Antibody Fv design against a resolvase HTH domain-containing protein

The target is a resolvase HTH domain-containing protein from the Terrabacteria group.

Target sequence (residues carry no prefix): MARKVESRYILFTGENHEIVKFDFTQRQIETFITLWNQGYPINKIADRLNTSKVSVALIAMDLKMAGRIGPRVGGLLGKKKVIS

Starting Fv (H: heavy, L: light, each chain numbered sequentially): VH: DVQLQESGPSLVKPSQTLSLTCSVTGDSITNAYWSWIRKFPGNRLEYMGYVDTAGSAYYNPSLKSRISITRDTSKNQYYLDLNSVTTEDTATYYCANNQLDYWGQGTLVTVSA VL: DIVLTQSPATLSVTPGNSVSLSCRASQSISDLLHWYQQKSHESPRLLIKFAKELESGIPSRFSGSGSGTDFTLSINSVETEDFGMYFCQQVSASLVTFGGGTKLEIK

Backbone model:
């Protein structure tokens, strides 16, 4: 009895997907690490690096897997801003 | 509303280990990264390192062979140990969160025979 | 390491006048620079983040400008409580570094 093979969704191949960067300067990576460790959300980090939030999320995934960044409260969103 | 306070000896002899405690109130130390900074005579500031939310540490490469930053989550405290001190380690030591917007009061540690 | 050079080392000013403090980076750090004030017997106080963003609770007479390698902290109409040390700090590299400081003193 043949199994039905489900079609596979392949990430980052859609016609309307934004361009995802996979290469960054050493300085950009150092800046990411510093701001990650200070608890900044990825939208702030993306603004400082003049790149997209998607690209910053990929940096976070890669560096976490490589052991170059540790966990933090809030993950990609970073620490909650104190509102007073 | 986060408050940090350094404590420890104010005088340490050369070759000994400088050991300081930072007591944190107003937040759990598991909720942020926590750092140590020192200010030398002459007003030069040096970032020493941090401990992360999992208890792992990063160290300034210039200190890496001599420094240890640890924590005790049950006491809500984190610690600085600096081994083999010389008179060049005389400084005011500050604890701070890693964004450096909350600082302790600072404690002067003098290294002298 | 990124070296931050602050000038002048000491700046004398009469209250009411305006001043500018300089911080120069050894390599481009875009806008990734913060400014701190430290008064005698106090801990450093964050004034400005990312070259230009005034921290909450800091008087509007403080402002920052610059990008790349040259940065300026400006104090419009200096008040007596503004005297003390001013430090810049970069967050571009993984090792955070500070400038050597500028002492703002009464003329």
């Amino acid at each position: 009895m043949a199994r039905k093979v489900e079609s596979r969704y392949i990430l980052f191949t859609g016609e309307n997907h934004e361009i995802v960067k996979f290469d960054f300067t050493q300085r950009q990576i150092e800046t990411f690490i510093t701001l990650w460790n200070q608890g900044y959300p990825i939208n702030k980090i993306a603004d400082r690096l003049n790149t997209s939030k998607v690209s910053v999320a990929l940096i976070a995934m890669d560096l976490k897997m490589a052991g170059r960044i540790g966990p933090r409260v809030g993950g990609l969103l970073g620490k909650k801003k104190v509102i007073s | 509303d986060v408050q940090l306070q350094e404590s420890g000896p104010s005088l340490v002899k050369p070759s000994q280990t400088l050991s300081l405690t930072c007591s944190v109130t107003g937040d759990s130390i598991t909720n942020a990264y926590w750092s140590w900074i020192r200010k030398f005579p002459g007003n030069r500031l040096e970032y020493m390192g941090y401990v992360d939310t999992a208890g792992s540490a990063y160290y300034n490469p210039s200190l890496k062979s001599r420094i240890s930053i640890t924590r005790d989550t049950s006491k809500n405290q984190y610690y600085l140990d600096l081994n083999s001190v010389t008179t060049e380690d005389t400084a005011t030591y500050y604890c701070a969160n890693n964004q450096l917007d909350y600082w302790g009061q600072g404690t002067l540690v003098t290294v002298s025979a | 390491d990124i070296v931050l050079t602050q000038s002048p080392a000491t700046l004398s000013v009469t209250p009411g006048n305006s001043v500018s403090l300089s911080c120069r980076a050894s390599q481009s750090i875009s806008d990734l620079l913060h400014w701190y004030q430290q008064k005698s017997h106090e801990s450093p106080r964050l004034l400005i983040k990312f070259a230009k963003e005034l921290e909450s609770g800091i008087p509007s007479r403080f402002s920052g400008s610059g990008s790349g390698t040259d940065f300026t902290l400006s104090i419009n109409s200096v008040e007596t409580e503004d005297f003390g040390m001013y430090f810049c700090q970069q967050v571009s590299a993984s090792l955070v570094t500070f400038g050597g400081g500028t002492k703002l003193e009464i003329k």

All structures and outcomes here are model predictions, not experimental results.

1. Bottom line on H:Asn31→His with L:Ser94→Asp: much poorer predicted binding than the starting design, which is the first reference. Originally H:Asn31 only grazes Val73, while L:Ser94 rests against Glu30. The variant has no reliable pose. An aspartate beside Glu30 could cause charge repulsion, but this trial cannot separate the two mutations.

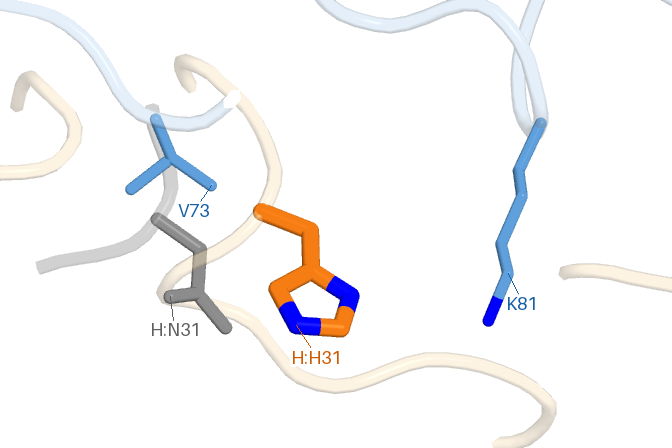
H:Asn31→His, with the old side chain in gray, the new one in orange and target residues Val73 and Lys81 in blue. Only one of the repeated predictions is pictured each time, with dashes for its possible hydrogen bonds; a bond that most other predictions lack is treated as absent in the text.

2. As a variant of the reference, H:Tyr33→Ile with L:Phe50→Glu is a weaker predicted binder. H:Tyr33 contacts Asn37 and Arg72 and hydrogen-bonds to the Gly70 and Pro71 backbones. L:Phe50 lies against Leu35, Tyr40, Lys44 and Arg48. The variant cannot be placed confidently, but removing both rings probably sacrifices useful packing.

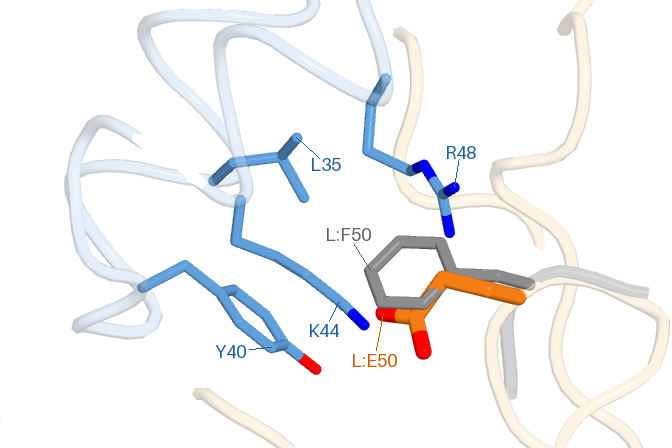
L:Phe50→Glu overlaid on the reference pose, with Leu35, Tyr40, Lys44 and Arg48.

3. With H:Asn31→Ile and H:Tyr50→Lys, the Fv is predicted to bind far less tightly. H:Asn31 is peripheral, whereas H:Tyr50 in CDR-H2 packs against Asn37 and hydrogen-bonds to it. A flexible, charged lysine may substitute poorly there, though there is no dependable pose to check.

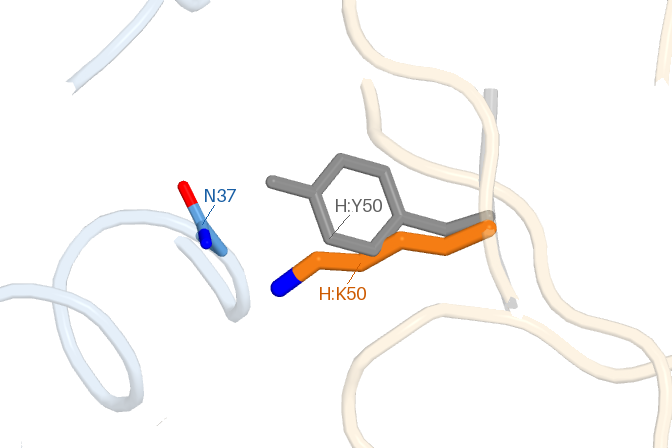
H:Tyr50→Lys overlaid on the reference pose, with Asn37.

4. Bottom line on H:Gln99→Glu with L:Ser94→Gln: improved predicted binding. In CDR-L3, L:Gln94 keeps the Glu30 contact, adds a hydrogen bond to it through its own backbone and reaches Ile33. H:Glu99 still touches Gln38 but gives up the bond to that residue's backbone and the Tyr40 contact, and H:Asn98 also loses its bond to Gln38. The longer, neutral side chain at L:94 may outweigh those losses. Both mutations enter the reference.

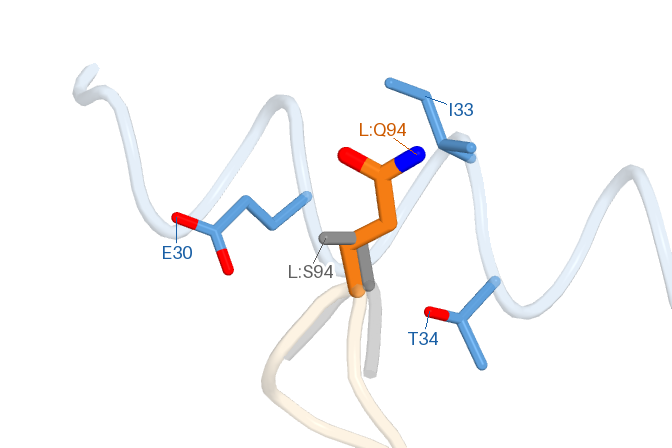
L:Ser94→Gln with Glu30, Ile33 and Thr34.

5. As a variant of the reference, H:Ala32→Glu with H:Tyr33→Gln is predicted to be about equally effective. H:Glu32 turns a marginal contact with Lys79 into a salt bridge. H:Gln33 hydrogen-bonds to Asn37 but drops the tyrosine's contacts with Gly70, Pro71 and Arg72, and some other heavy-chain contacts with Asn37 and Pro71 disappear. Gains and losses seem to cancel, and the reference stays.

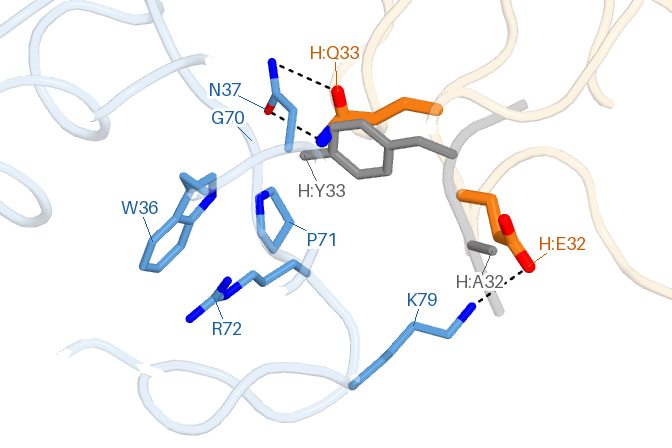
H:Tyr33→Gln and H:Ala32→Glu with Asn37, Gly70, Pro71, Arg72 and Lys79.

6. With H:Tyr50→Phe and L:Phe50→Trp, modelled binding is far weaker. Phenylalanine lacks the hydroxyl that presumably bonds H:Tyr50 to Asn37, and tryptophan may crowd the site formed by Leu35, Tyr40, Lys44 and Arg48. Without a trustworthy pose either explanation is tentative, but keeping both residues aromatic is evidently not enough.

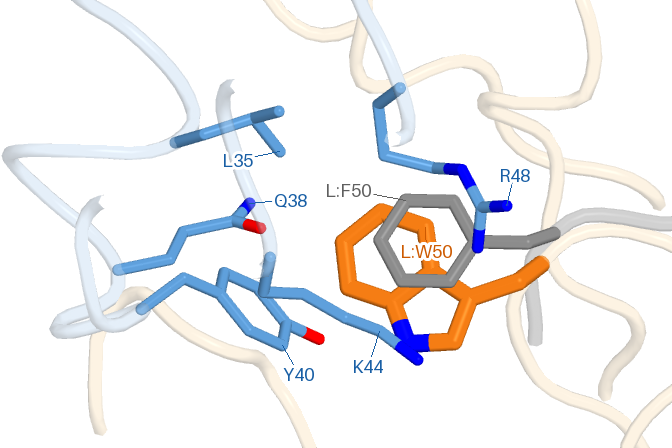
L:Phe50→Trp overlaid on the reference pose, with Leu35, Tyr40, Lys44 and Arg48.

7. Bottom line on H:Tyr50→Gln with H:Thr53→Tyr: poorer predicted binding. In the reference, these CDR-H2 residues hydrogen-bond to Asn37 and the Pro71 backbone, respectively. Both replacements can form hydrogen bonds, but their different reach may leave those partners unsatisfied. The variant's placement is uncertain.

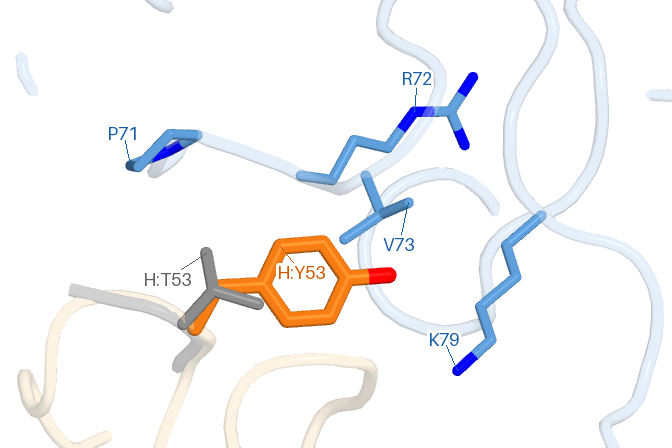
H:Thr53→Tyr with Pro71, Arg72, Val73 and Lys79.

8. As a variant of the reference, L:Ser92→Asn with L:Ala93→Tyr is a much weaker predicted binder. L:Ser92 hydrogen-bonds to Arg27, and the backbone of this CDR-L3 pair bonds to Thr31 and Thr34. No convincing pose emerges. Larger side chains plausibly prevent the close approach to the helix that those backbone bonds require.

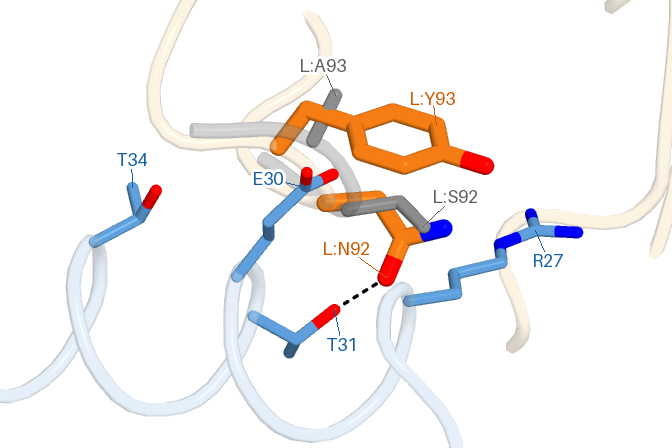
L:Ser92→Asn and L:Ala93→Tyr with Arg27, Glu30, Thr31 and Thr34.

9. With L:Ser30→Lys and L:Val91→Glu, the Fv is expected to bind far less tightly. L:Ser30 brushes Arg48, and L:Val91 sits against Thr34 and Leu35. The new contacts are unresolved, but lysine could repel Arg48, and burying a carboxylate against Leu35 would probably be costly.

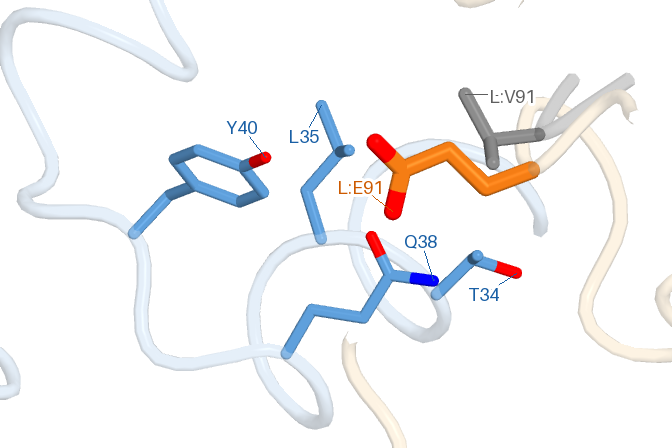
L:Val91→Glu overlaid on the reference pose, with Thr34, Leu35, Gln38 and Tyr40.

10. Bottom line on H:Tyr33→Val with H:Asp52→Gln: better computed binding. H:Val33 retains only the Asn37 contact. Where H:Asp52 hardly reached the target loop, H:Gln52 hydrogen-bonds to the Gly67 and Gly70 backbones and packs against Ile69. Elsewhere, the heavy chain gains contacts with Val73 and Lys80 and loses some with Asn37. The smaller valine may make room for glutamine, whose amide can donate bonds to backbone carbonyls. Both mutations are carried forward.

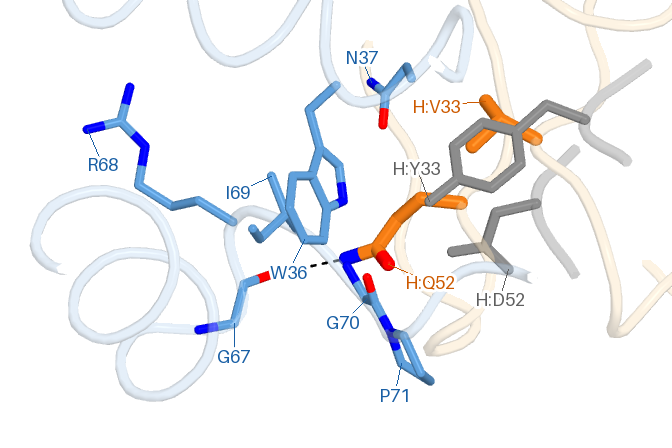
H:Tyr33→Val and H:Asp52→Gln with Asn37, Gly67, Ile69, Gly70 and Pro71.

11. As a variant of the reference, L:Glu53→Thr with L:Gln94→Leu is a far weaker binder in the model. L:Glu53 forms salt bridges with Lys44 and Arg48, which threonine cannot replace. Leucine would also put a nonpolar group where L:Gln94 meets the charged Glu30. Both explanations are inferences, since the variant has no reliable pose.

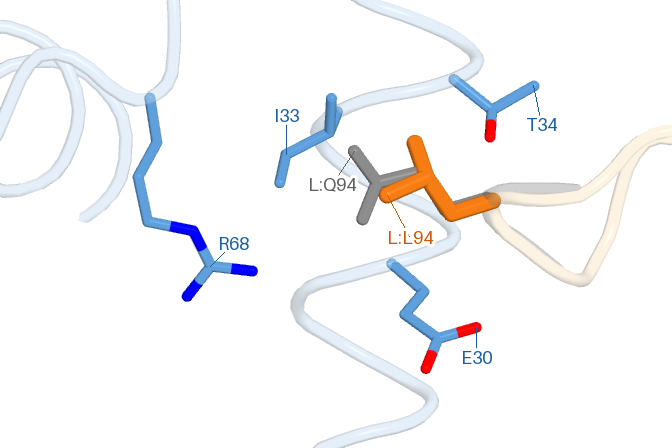
L:Gln94→Leu with Glu30, Ile33, Thr34 and Arg68.

12. With H:Val33→Asn and L:Lys49→Phe, the Fv is predicted to bind more tightly. H:Asn33 replaces simple packing against Asn37 with a hydrogen bond. In the framework, L:Phe49 lies against Tyr40, which the lysine only skimmed. L:His34 gains a bond to Gln38, while H:Thr53 loses its bond to Pro71. Amide pairing and aromatic packing could both contribute, and this variant becomes the reference.

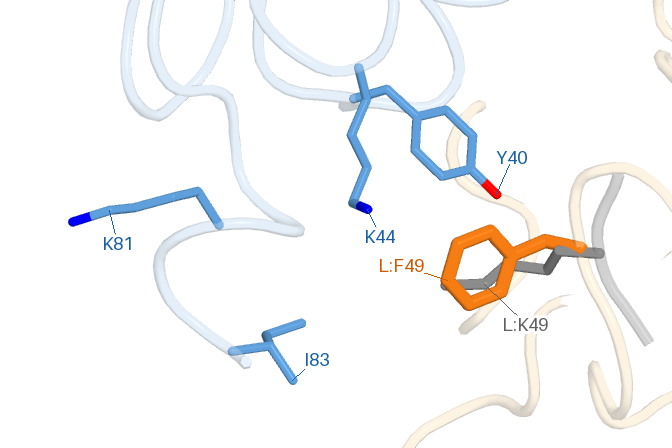
L:Lys49→Phe with Tyr40, Lys44, Lys81 and Ile83.

13. Bottom line on L:Glu53→Ser with L:Ala93→Ile: much poorer predicted binding. L:Ser53 loses the salt bridges to Lys44 and Arg48 and merely grazes Val82. L:Ile93 touches Arg27 but lacks alanine's backbone bond to Thr34, and H:Gln52 lets go of Ile69 and Gly70. This fits a need for charge at L:53 and small size at L:93, though neither is tested alone.

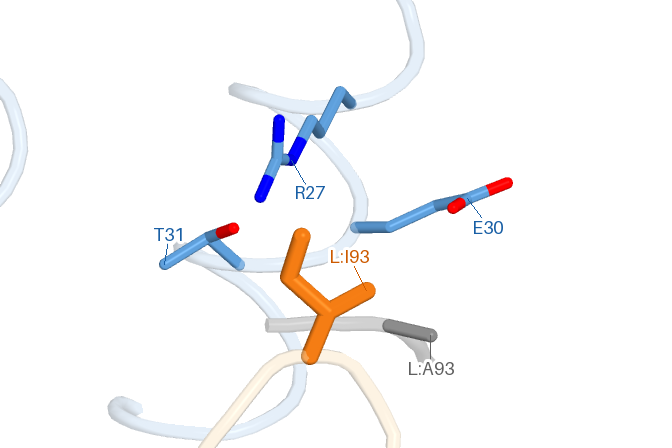
L:Ala93→Ile with Arg27, Glu30 and Thr31.

14. As a variant of the reference, L:His34→Ser with L:Gln94→Met is predicted to bind much more weakly. L:His34 hydrogen-bonds to Gln38 and Tyr40, whereas serine, probably too short, makes no lasting contact. L:Met94 trades glutamine's hold on Glu30 and Ile33 for glancing contacts. The pose also shifts, and H:Gln52 again loses Ile69 and Gly70.

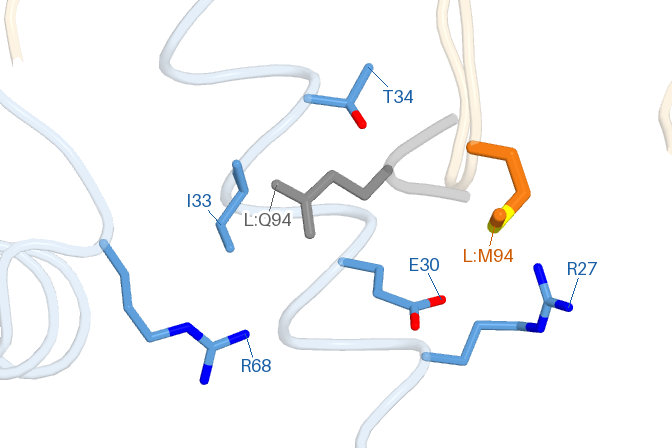
L:Gln94→Met with Arg27, Glu30, Ile33 and Thr34.

15. With H:Thr53→Val and L:Leu32→Ile, modelled binding is far weaker. H:Val53 loses threonine's faint contact with Pro71. L:Ile32 keeps Arg48 but loses Thr31, and neighboring L:Asp31 stops packing against Arg48. Isoleucine's branching near the backbone may fit poorly, but these modest changes do not fully explain so large a drop.

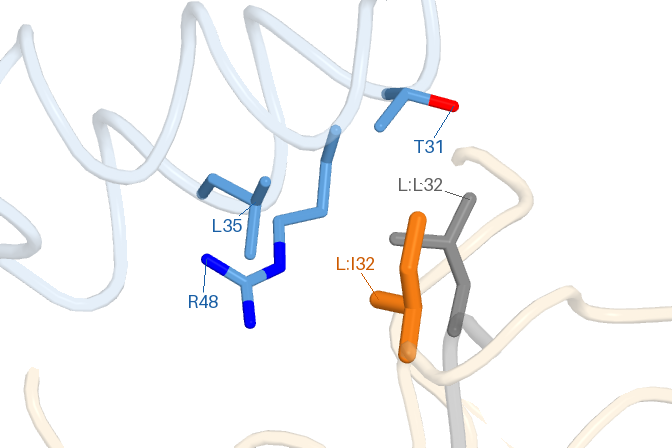
L:Leu32→Ile with Thr31, Leu35 and Arg48.

16. Bottom line on L:Phe49→Lys with L:Val91→Ile: much poorer predicted binding. Restoring lysine all but removes that position's Tyr40 contact, and L:Ile91 keeps Thr34 but loses Leu35. The bond from L:His34 to Gln38 also disappears. This is consistent with a useful ring at L:49, although extra bulk at L:91 could also be responsible.

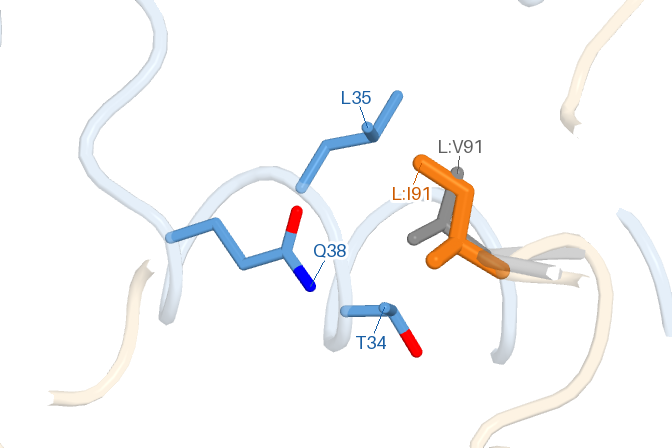
L:Val91→Ile with Thr34, Leu35 and Gln38.

The best design overall is the one from trial 12, carrying H:Tyr33→Asn, H:Asp52→Gln, H:Gln99→Glu, L:Lys49→Phe and L:Ser94→Gln. It is predicted to bind far better than the start, with moderate confidence in its interface.

Final sequence: VH: DVQLQESGPSLVKPSQTLSLTCSVTGDSITNANWSWIRKFPGNRLEYMGYVQTAGSAYYNPSLKSRISITRDTSKNQYYLDLNSVTTEDTATYYCANNELDYWGQGTLVTVSA VL: DIVLTQSPATLSVTPGNSVSLSCRASQSISDLLHWYQQKSHESPRLLIFFAKELESGIPSRFSGSGSGTDFTLSINSVETEDFGMYFCQQVSAQLVTFGGGTKLEIK

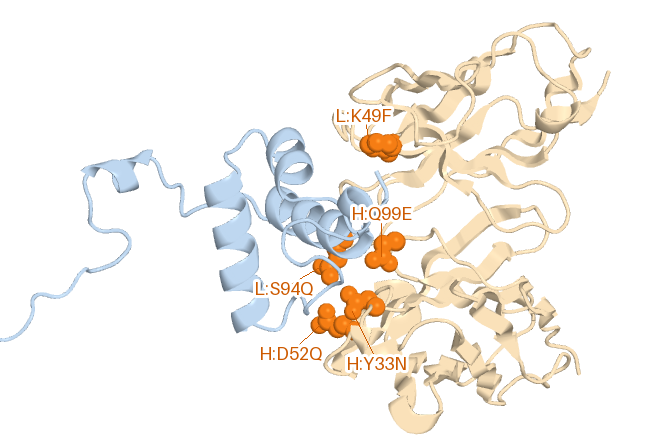
The final complex, with the target in pale blue, the binder in pale orange and side chains that differ from the start as orange spheres.

So what does this target want? Every trial pairs two mutations, so preferences at single positions are inferred. On the light chain, the predictions favor acidic L:Asp31 and L:Glu53 facing the basic patch of Lys44 and Arg48, with L:Phe49, L:Phe50 and L:His34 around Tyr40. Hydrophobic L:Leu32 and L:Val91 cover Thr31, Thr34 and Leu35. Small residues at L:92 and L:93 let the backbone bond to the target helix, and a neutral, polar L:Gln94 spans Glu30 and Ile33.

On the heavy chain, they favor hydrogen-bonding side chains: H:Asn33 and H:Tyr50 for Asn37, and H:Gln52 for the loop backbone at Gly67 and Gly70. Acidic H:Glu99 and H:Asp101 sit by Lys79, the latter forming a salt bridge. Position H:33 looks comparatively tolerant and does not need a ring.

The predictions argue against removing the charge at L:53, adding an acid at L:91 or L:94, enlarging L:92 and L:93, or replacing H:Tyr50. Even conservative swaps at L:32, L:50 and L:91 deserve caution, since each appears in a variant with much weaker predicted binding.